The binder covers a largely helical face of cytochrome b562 from Marinomonas, where hydrophobic side chains lie among lysines and histidines, along with parts of the adjoining loops.

Target sequence: MYKRLFIGALATFAISTNVMAHGACEARPLHDDMVGIQKKLKAMSGSLKSGDNEQAAINVEQVITLFKNAREQTPYLFVEKKLSGDELAKEMAEYQSVIDDTIVVFTSLETALENNDSAKIKSLMGQIGKQKHIGHSNFKADC

Starting binder, a 94-residue minibinder: SEEEKKYKEEEIEELKALIKKVIESGNKDEKEELKEEFFKKAAKLFDSGGDGYYEDLIKEIEKQAGDDEERREVADLLAEELKMLYNIDGFSFE

In silico complex, binder last:
């Protein structure tokens, strides 16, 4: 009857457990940025398929914003490897450099879409694929 | 791993068969349904570590196109859509 049943304190731990149950990458802000990027890239692809370069450029602008957010996050791979000090700083600089190069490619794509430059759009889609492979090779963890 | 390799080889052969069906289809609605099935399976393959088969799929599209102009038009669109999927599918820096 009196039980207030001490239970209120345990509710806080349930939040922490949900995070652990979804894997380490899913709980991190970088994961949200990457999910958003994937969604906007899929939307951009649909816009290109429809011939709507104006909408595709809007999708690309949204991708650029998400990469700018991702630039300020630490890849889970660096946490998993327990990087610290000078080694972490070096790996973060390399990560940010790859993000910056990726933003340049997407910024060029936005311009090419606005100009309806079909040949440049095609070339830049290939450069996006190269940035994907660089990112996968250097920063992707087993999540 | 030999079993995973065999499974992926079976998936590739299914994808190659779909490429042939898409390029040979004379019905617009049937072609779109076959393309949808093809891209769904291709995305699944790429997500599961089979992205190295991308060039094999491109080679099959070119093979099925041959020198026929109508087949080449379908094949070129199919290849462009596959390249787009390959370049952006699963894009992640985490």
């Amino acid at each position: 009857m009196y039980k207030r049943l001490f239970i209120g304190a345990l509710a806080t731990f349930a939040i922490s457990t949900n995070v652990m149950a979804h894997g380490a990458c899913e709980a991190r802000p970088l994961h949200d940025d990457m999910v958003g990027i994937q969604k906007k890239l899929k939307a951009m692809s649909g816009s290109l398929k429809s011939g709507d370069n104006e909408q595709a450029a809007i999708n690309v602008e949204q991708v650029i914003t998400l990469f700018k957010n991702a630039r300020e996050q630490t890849p889970y791979l660096f946490v998993e490897k327990k990087l610290s000090g000078d080694e972490l700083a070096k790996e973060m600089a390399e990560y940010q450099s790859v993000i910056d190069d990726t933003i340049v490619v997407f910024t060029s794509l936005e311009t090419a879409l606005e100009n309806n430059d079909s040949a440049k759009i095609k070339s830049l889609m290939g450069q996006i694929g190269k940035q994907k492979h660089i990112g996968h090779s250097n920063f992707k963890a087993d999540c | 791993s030999e079993e995973e390799k065999k499974y992926k080889e079976e998936e590739i052969e299914e994808l190659k068969a779909l490429i042939k069906k898409v390029i040979e289809s004379g019905n617009k609605d049937e072609k779109e349904e076959l393309k949808e099935e093809f891209f769904k399976k291709a995305a699944k393959l790429f997500d599961s570590g089979g992205d190295g088969y991308y060039e094999d799929l491109i080679k099959e599209i070119e093979k099925q196109a041959g020198d026929d102009e109508e087949r080449r038009e379908v094949a070129d669109l199919l290849a462009e859509e596959l390249k787009m999927l390959y370049n952006i599918d699963g894009f992640s820096f985490e």

All structures here are models, so read every change in binding as computed rather than measured. Each variant is built on the running best and compared with it, and its mutations are dropped unless stated otherwise. Mutated residues belong to the binder and their contact partners to the target.

## Variant 1

Q: In binder helix 4, Lys83 grazes target Lys122 and Met84 rests on Ser45. What do K83F and M84I do?

A: The variant is predicted to bind worse. Phe83 reaches target Leu41, Met44, Met125 and Ile128, while Ile84 stays on Ser45. Binder Glu81 loses its salt bridge to Lys49 and binder Tyr86 leaves His133, which may outweigh the added hydrophobic contact.

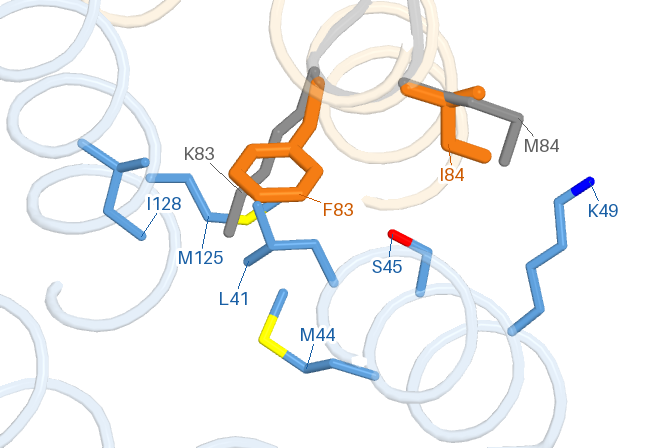
K83F and M84I near target Leu41, Ser45 and Met125, with old side chains gray, new ones orange and target residues blue. These views use one predicted model apiece and draw its polar contacts as dashes; only those that persist from model to model count as bonds in the text.

## Variant 2

Q: Phe39 and Lys40, in binder helix 2, have no steady partners, and Met84 touches Ser45. How does combining F39H, K40E and M84I fare?

A: Predicted affinity increases, making this the running best. His39 meets target Ser45 and Lys49, Ile84 adds Leu48 and Met125, and Glu40 stays free. The same Glu81 and Tyr86 contacts vanish as in variant 1, so those losses alone cannot explain that result. Broader packing probably helps here, though no mutation is isolated.

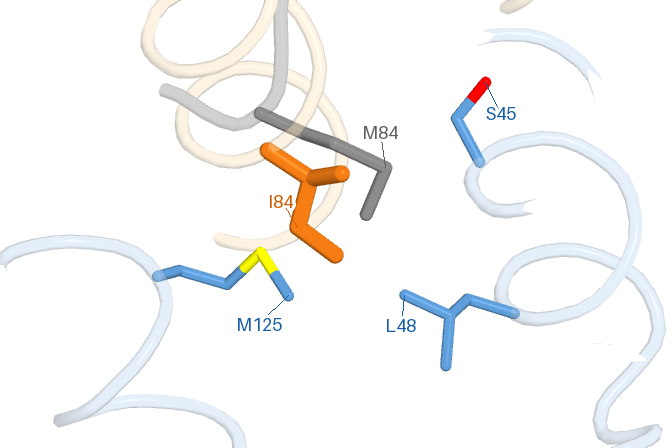
M84I beside target Ser45, Leu48 and Met125.

## Variant 3

Q: Neither Ala43 in binder helix 2 nor Ile61 in helix 3 steadily touches the target. Do A43Y and I61A matter?

A: The modelled interaction gets stronger, and both carry forward. Tyr43 lies against target Lys42, while Ala61 makes no contact. Binder Glu40 now forms a salt bridge with Lys42, and His39 hydrogen-bonds to Ser45, suggesting that helix 2 is better seated.

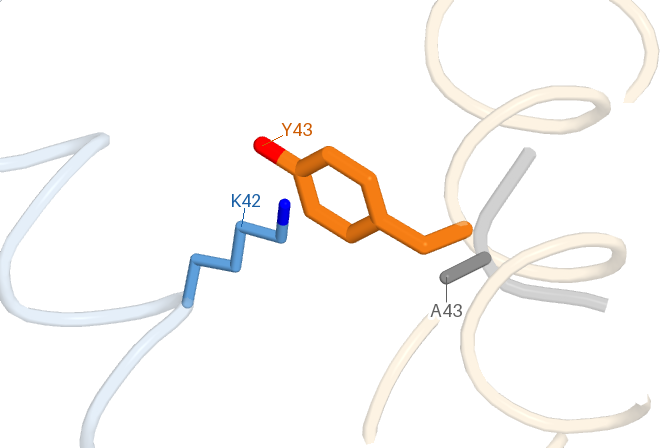
A43Y beside target Lys42.

## Variant 4

Q: Binder Ile88, in helix 4, touches Leu41. In the tail, Phe93 nestles among Met34, Tyr95, Val98, Ile99 and Gly135. What follows from I88L with F93W?

A: Computed binding goes down sharply, and no reliable pose emerges. Tryptophan may be too large for this pocket, but Leu88 could contribute.

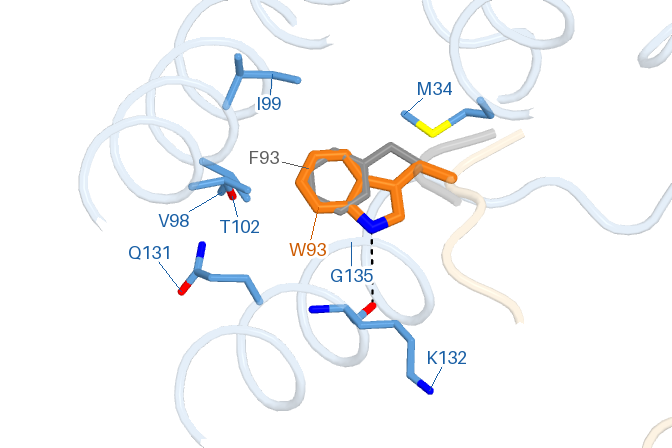
F93W with target Met34, Val98, Ile99 and Gly135.

## Variant 5

Q: In the binder's tail, Asp89 hydrogen-bonds to Lys132 through its backbone, and Ser92 touches Met34. What about D89W and S92N?

A: Predicted affinity is about the same. Trp89 keeps the bond, which needs no particular side chain. Asn92 adds target Lys140 and a backbone bond to His136. Binder Glu94 trades His31 contacts for Arg28 and Tyr76, and binder Asn87 loses a hydrogen bond, so gains and losses may cancel.

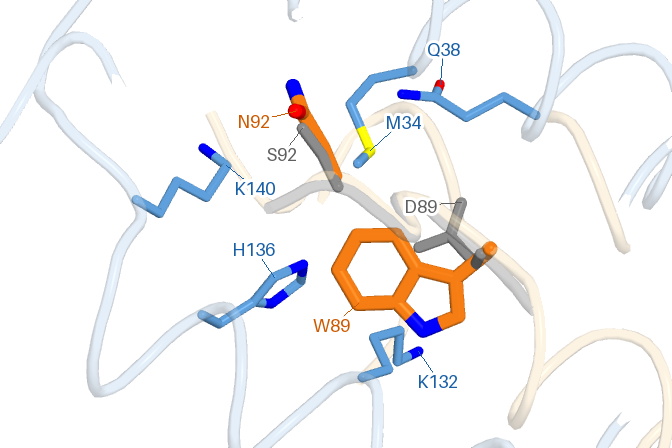
S92N and D89W near target Met34, Lys132, His136 and Lys140.

## Variant 6

Q: Binder Glu40 pairs with Lys42, and Phe93 occupies the pocket by Met34. What happens with E40Y and F93A?

A: The variant is predicted to bind far worse, and its placement is uncertain. Tyrosine lacks the charge for a salt bridge and alanine would leave the pocket mostly empty, so either could be responsible.

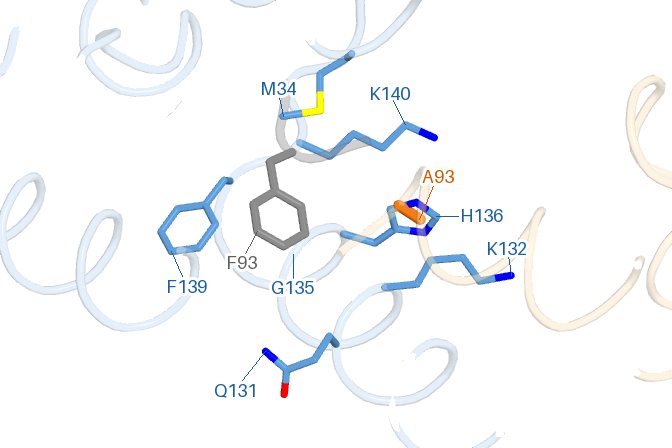
F93A, laid onto the earlier pose, near target Met34, Gly135 and Phe139.

## Variant 7

Q: Glu36, in binder helix 2, forms a salt bridge with Lys49, and Ile88 touches Leu41. How do the conservative E36D and I88L fare?

A: Computed binding goes down. Asp36 keeps the bridge, and Leu88 adds target Met44. Binder Asn87 and Glu94 lose bonds to the backbones of Met125 and Ala141, perhaps through a small change in fit. Leu88 is compatible with a pose here, which casts suspicion on Trp93 in variant 4.

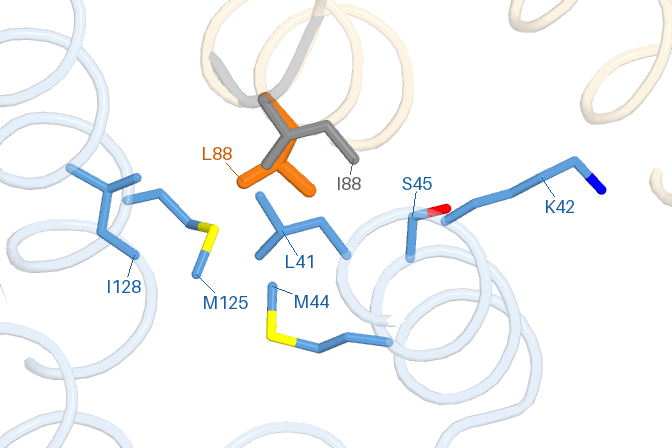
I88L near target Leu41 and Met44.

## Variant 8

Q: Binder His39 hydrogen-bonds to Ser45 and touches Lys49, Tyr43 leans on Lys42, and Tyr86 bonds to Lys132 through its backbone. What do H39F, Y43Q and Y86K do?

A: The modelled interaction gets much weaker. Lys86 keeps its bond, but Phe39 only brushes target Lys49 and Gln43 has no steady partner. The salt bridges of binder Glu36 and Glu40 also disappear, suggesting that helix 2 has loosened.

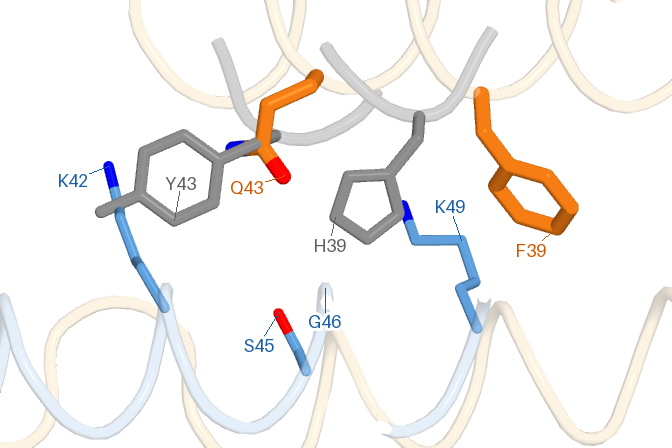
H39F and Y43Q near target Lys42, Ser45 and Lys49.

## Variant 9

Q: Phe91, in the binder's tail, sits among Leu41, Phe67, Ile128, Gln131 and Lys132. Terminal Glu94 touches Leu30 and hydrogen-bonds to His31 and Ala141. What comes of F91Y with E94T?

A: Predicted affinity decreases steeply. Tyr91 stays in place and bonds to the target backbone at Ile128 and Lys132, while Thr94 keeps the packing but neither hydrogen bond. Burying a hydroxyl may be costly, as may removing the acidic side chain.

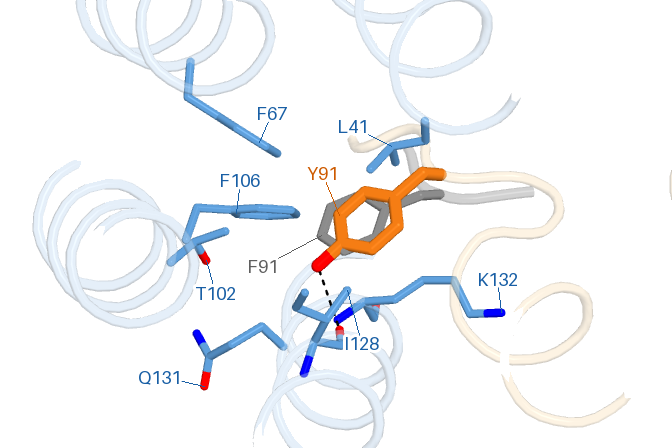
F91Y among target Leu41, Phe67, Ile128 and Lys132.

## Variant 10

Q: Binder Glu40 pairs with Lys42, and Phe91 lies between Leu41, Phe67 and Ile128. What is the effect of E40A and F91N?

A: This variant is predicted to bind much worse, with no dependable pose. Small, polar asparagine seems a poor match for the hydrophobic pocket, although alanine also forfeits the salt bridge.

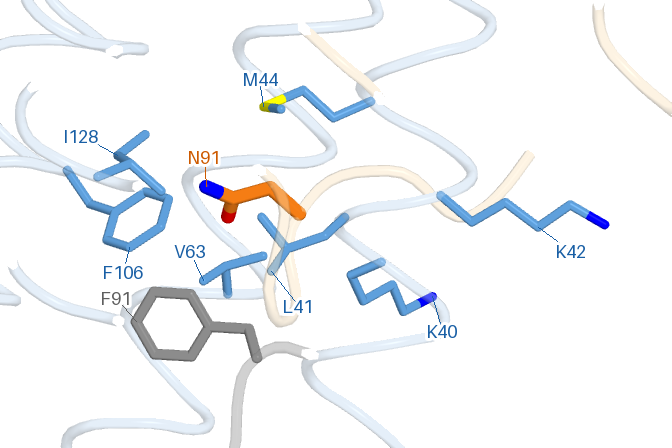
F91N, laid onto the earlier pose, near target Leu41, Phe106 and Ile128.

## Variant 11

Q: Binder His39 hydrogen-bonds to Ser45, and Glu94 to His31 and Ala141. How do H39F and E94Q fare?

A: Computed binding goes down a long way. Phe39 touches only target Lys49. Gln94 gains Cys25 and Tyr76 but loses its former hydrogen bonds. The extra packing apparently cannot replace the polar bonds or the charge.

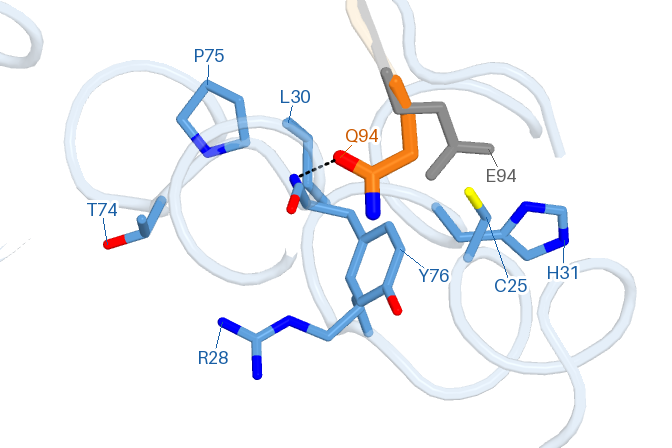
E94Q near target Cys25, Leu30, His31 and Tyr76.

## Variant 12

Q: In binder helix 4, Glu80 forms a salt bridge with Lys122, while Asn87 touches Gly129 and bonds to the Met125 backbone. What do E80F and N87D change?

A: The modelled interaction holds about steady. Both new residues keep their neighbours but lose the polar bonds, which therefore seem dispensable in this combination.

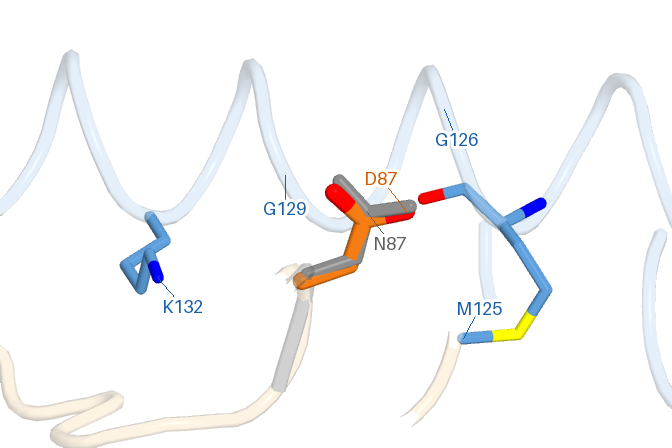
N87D near target Met125 and Gly129.

## Variant 13

Q: Binder Ile84 touches Ser45, Leu48 and Met125, Phe91 fills the pocket by Phe67, and Glu94 bonds to His31. What follows from I84Y, F91I and E94Y?

A: Predicted affinity decreases greatly, and the binder cannot be placed reliably. Isoleucine may not fill the space of a flat ring, but either tyrosine could also be responsible.

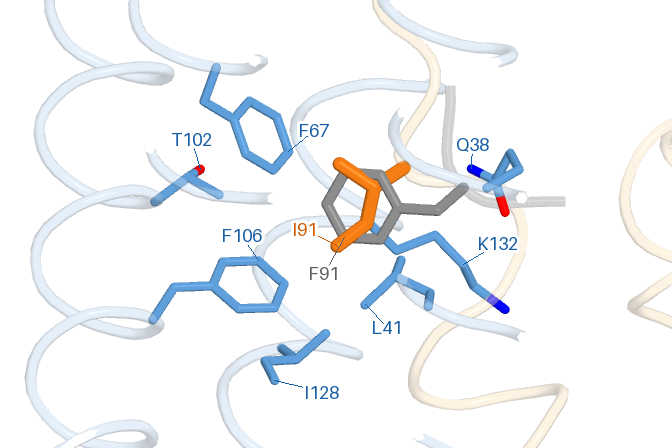
F91I with target Leu41, Phe67 and Ile128.

## Variant 14

Q: Binder Glu80 pairs with Lys122, Asp89 bonds to Lys132 through its backbone, and Phe93 sits by Val98 and Ile99. What about E80Y, D89E and F93N?

A: The modelled interaction gets far weaker. Tyr80 still touches target Lys122, and Glu89 adds a salt bridge to Lys132. Asn93 leaves the pocket for Lys140. Since other changes at 80 and 89 were tolerated, the vacated pocket is the likeliest cause.

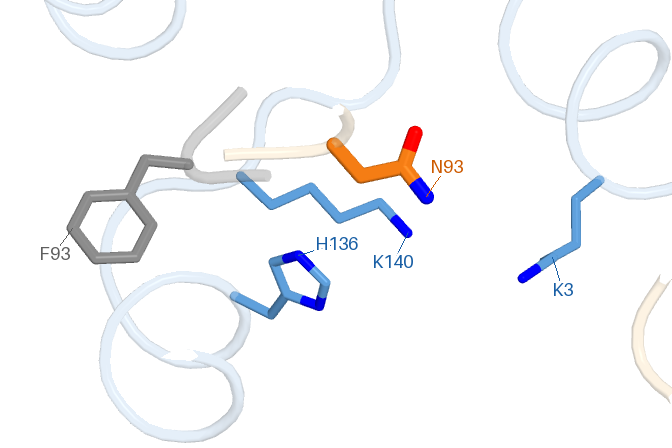
F93N near target His136 and Lys140, with the old binder laid onto the new pose.

## Variant 15

Q: Binder Asn87 bonds to the Met125 backbone, and Phe91 lies against Leu41, Phe67 and Ile128. What do the larger side chains of N87Y and F91W do?

A: Computed binding goes down heavily, and the pose shifts. Tyr87 merely touches target Met125, while Trp91 reaches Phe106 but loses Ile128 and Gln131. Binder Glu36 and His39 lose their bonds to Lys49 and Ser45, suggesting that the added bulk displaces the binder.

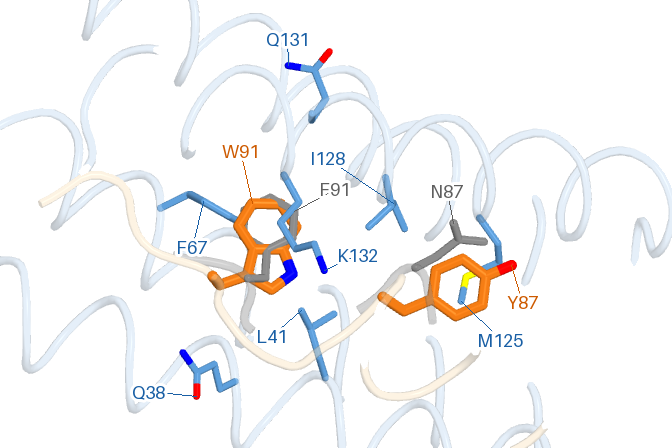
F91W and N87Y near target Leu41, Phe67, Met125 and Ile128.

## Variant 16

Q: Binder Glu36 pairs with Lys49, and Glu94 hydrogen-bonds to His31. What happens with E36Q and E94L?

A: The variant is predicted to bind far worse. Gln36 keeps only a hydrogen bond to target Lys49, and Leu94 gains Met34 but loses the His31 bond. Binder Glu40 also parts from Lys42. Losing negative charge against this basic surface plausibly hurts.

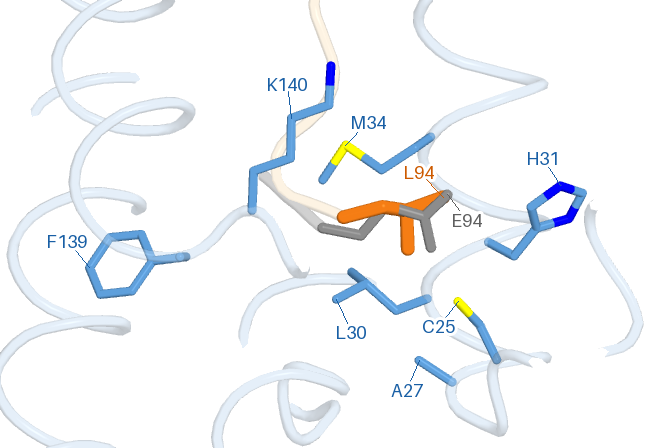
E94L near target Leu30, His31 and Met34.

## Variant 17

Q: Glu81, in binder helix 4, touches Lys49, and Ser92 touches Met34. How do E81Q and S92N fare?

A: Predicted affinity increases, and this becomes the running best. Gln81 stays on target Lys49. Asn92 again adds Lys140 and a backbone bond to His136, while binder Glu94 trades His31 contacts for Tyr76 and an Arg28 salt bridge. Unlike in variant 5, binder Asn87 keeps its hydrogen bond. The rearranged tail may help, but neither mutation is tested alone.

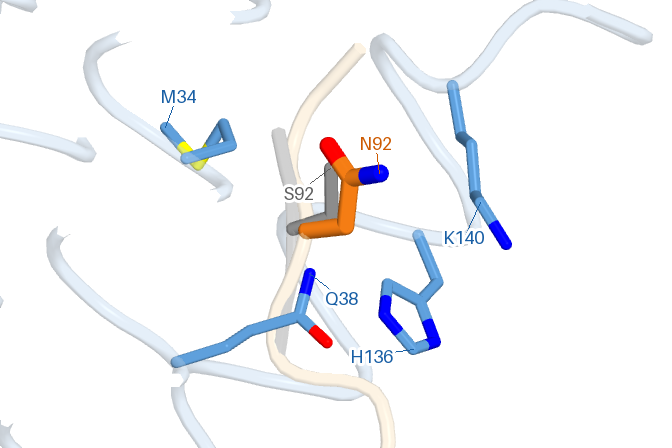
S92N near target Met34, His136 and Lys140.

## The final design

Variant 17 is the overall best, carrying F39H, K40E, A43Y, I61A, E81Q, M84I and S92N. It has a confidently modelled interface and is predicted to bind far better than the start.

Final sequence: SEEEKKYKEEEIEELKALIKKVIESGNKDEKEELKEEFHEKAYKLFDSGGDGYYEDLIKEAEKQAGDDEERREVADLLAEQLKILYNIDGFNFE

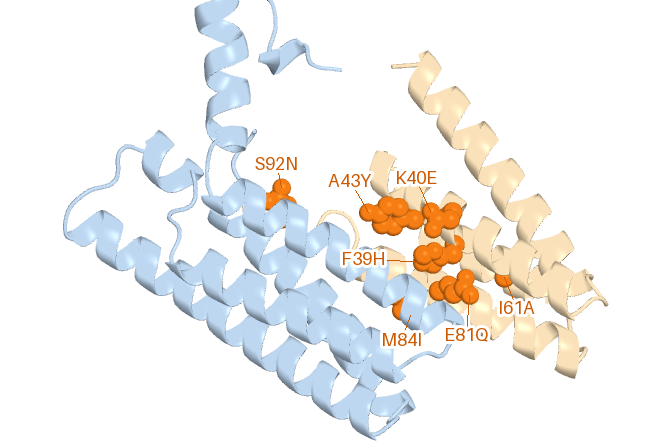
The final complex, with the target pale blue, the binder pale orange and side chains that differ from the start as orange spheres.

## What this target wants

The predictions favor phenylalanine at binder positions 91 and 93, the first against target Leu41, Phe67 and Ile128, the second against Met34, Tyr95, Val98 and Ile99. They also favor glutamate at 94 near target Arg28, beside Asn92, whose backbone bonds to His136.

In helix 2, the preferred set is Glu36 and Glu40 facing target Lys49 and Lys42, His39 bonding to Ser45, and Tyr43 against Lys42. In helix 4, isoleucines at 84 and 88 supply hydrophobic contact, while position 80 and tail position 89 appear more tolerant.

Avoid resizing or adding polarity to either phenylalanine, neutralizing the acids at 36, 40 and 94, or restoring phenylalanine at 39. Every variant that did so has much weaker predicted binding, though always with other mutations present.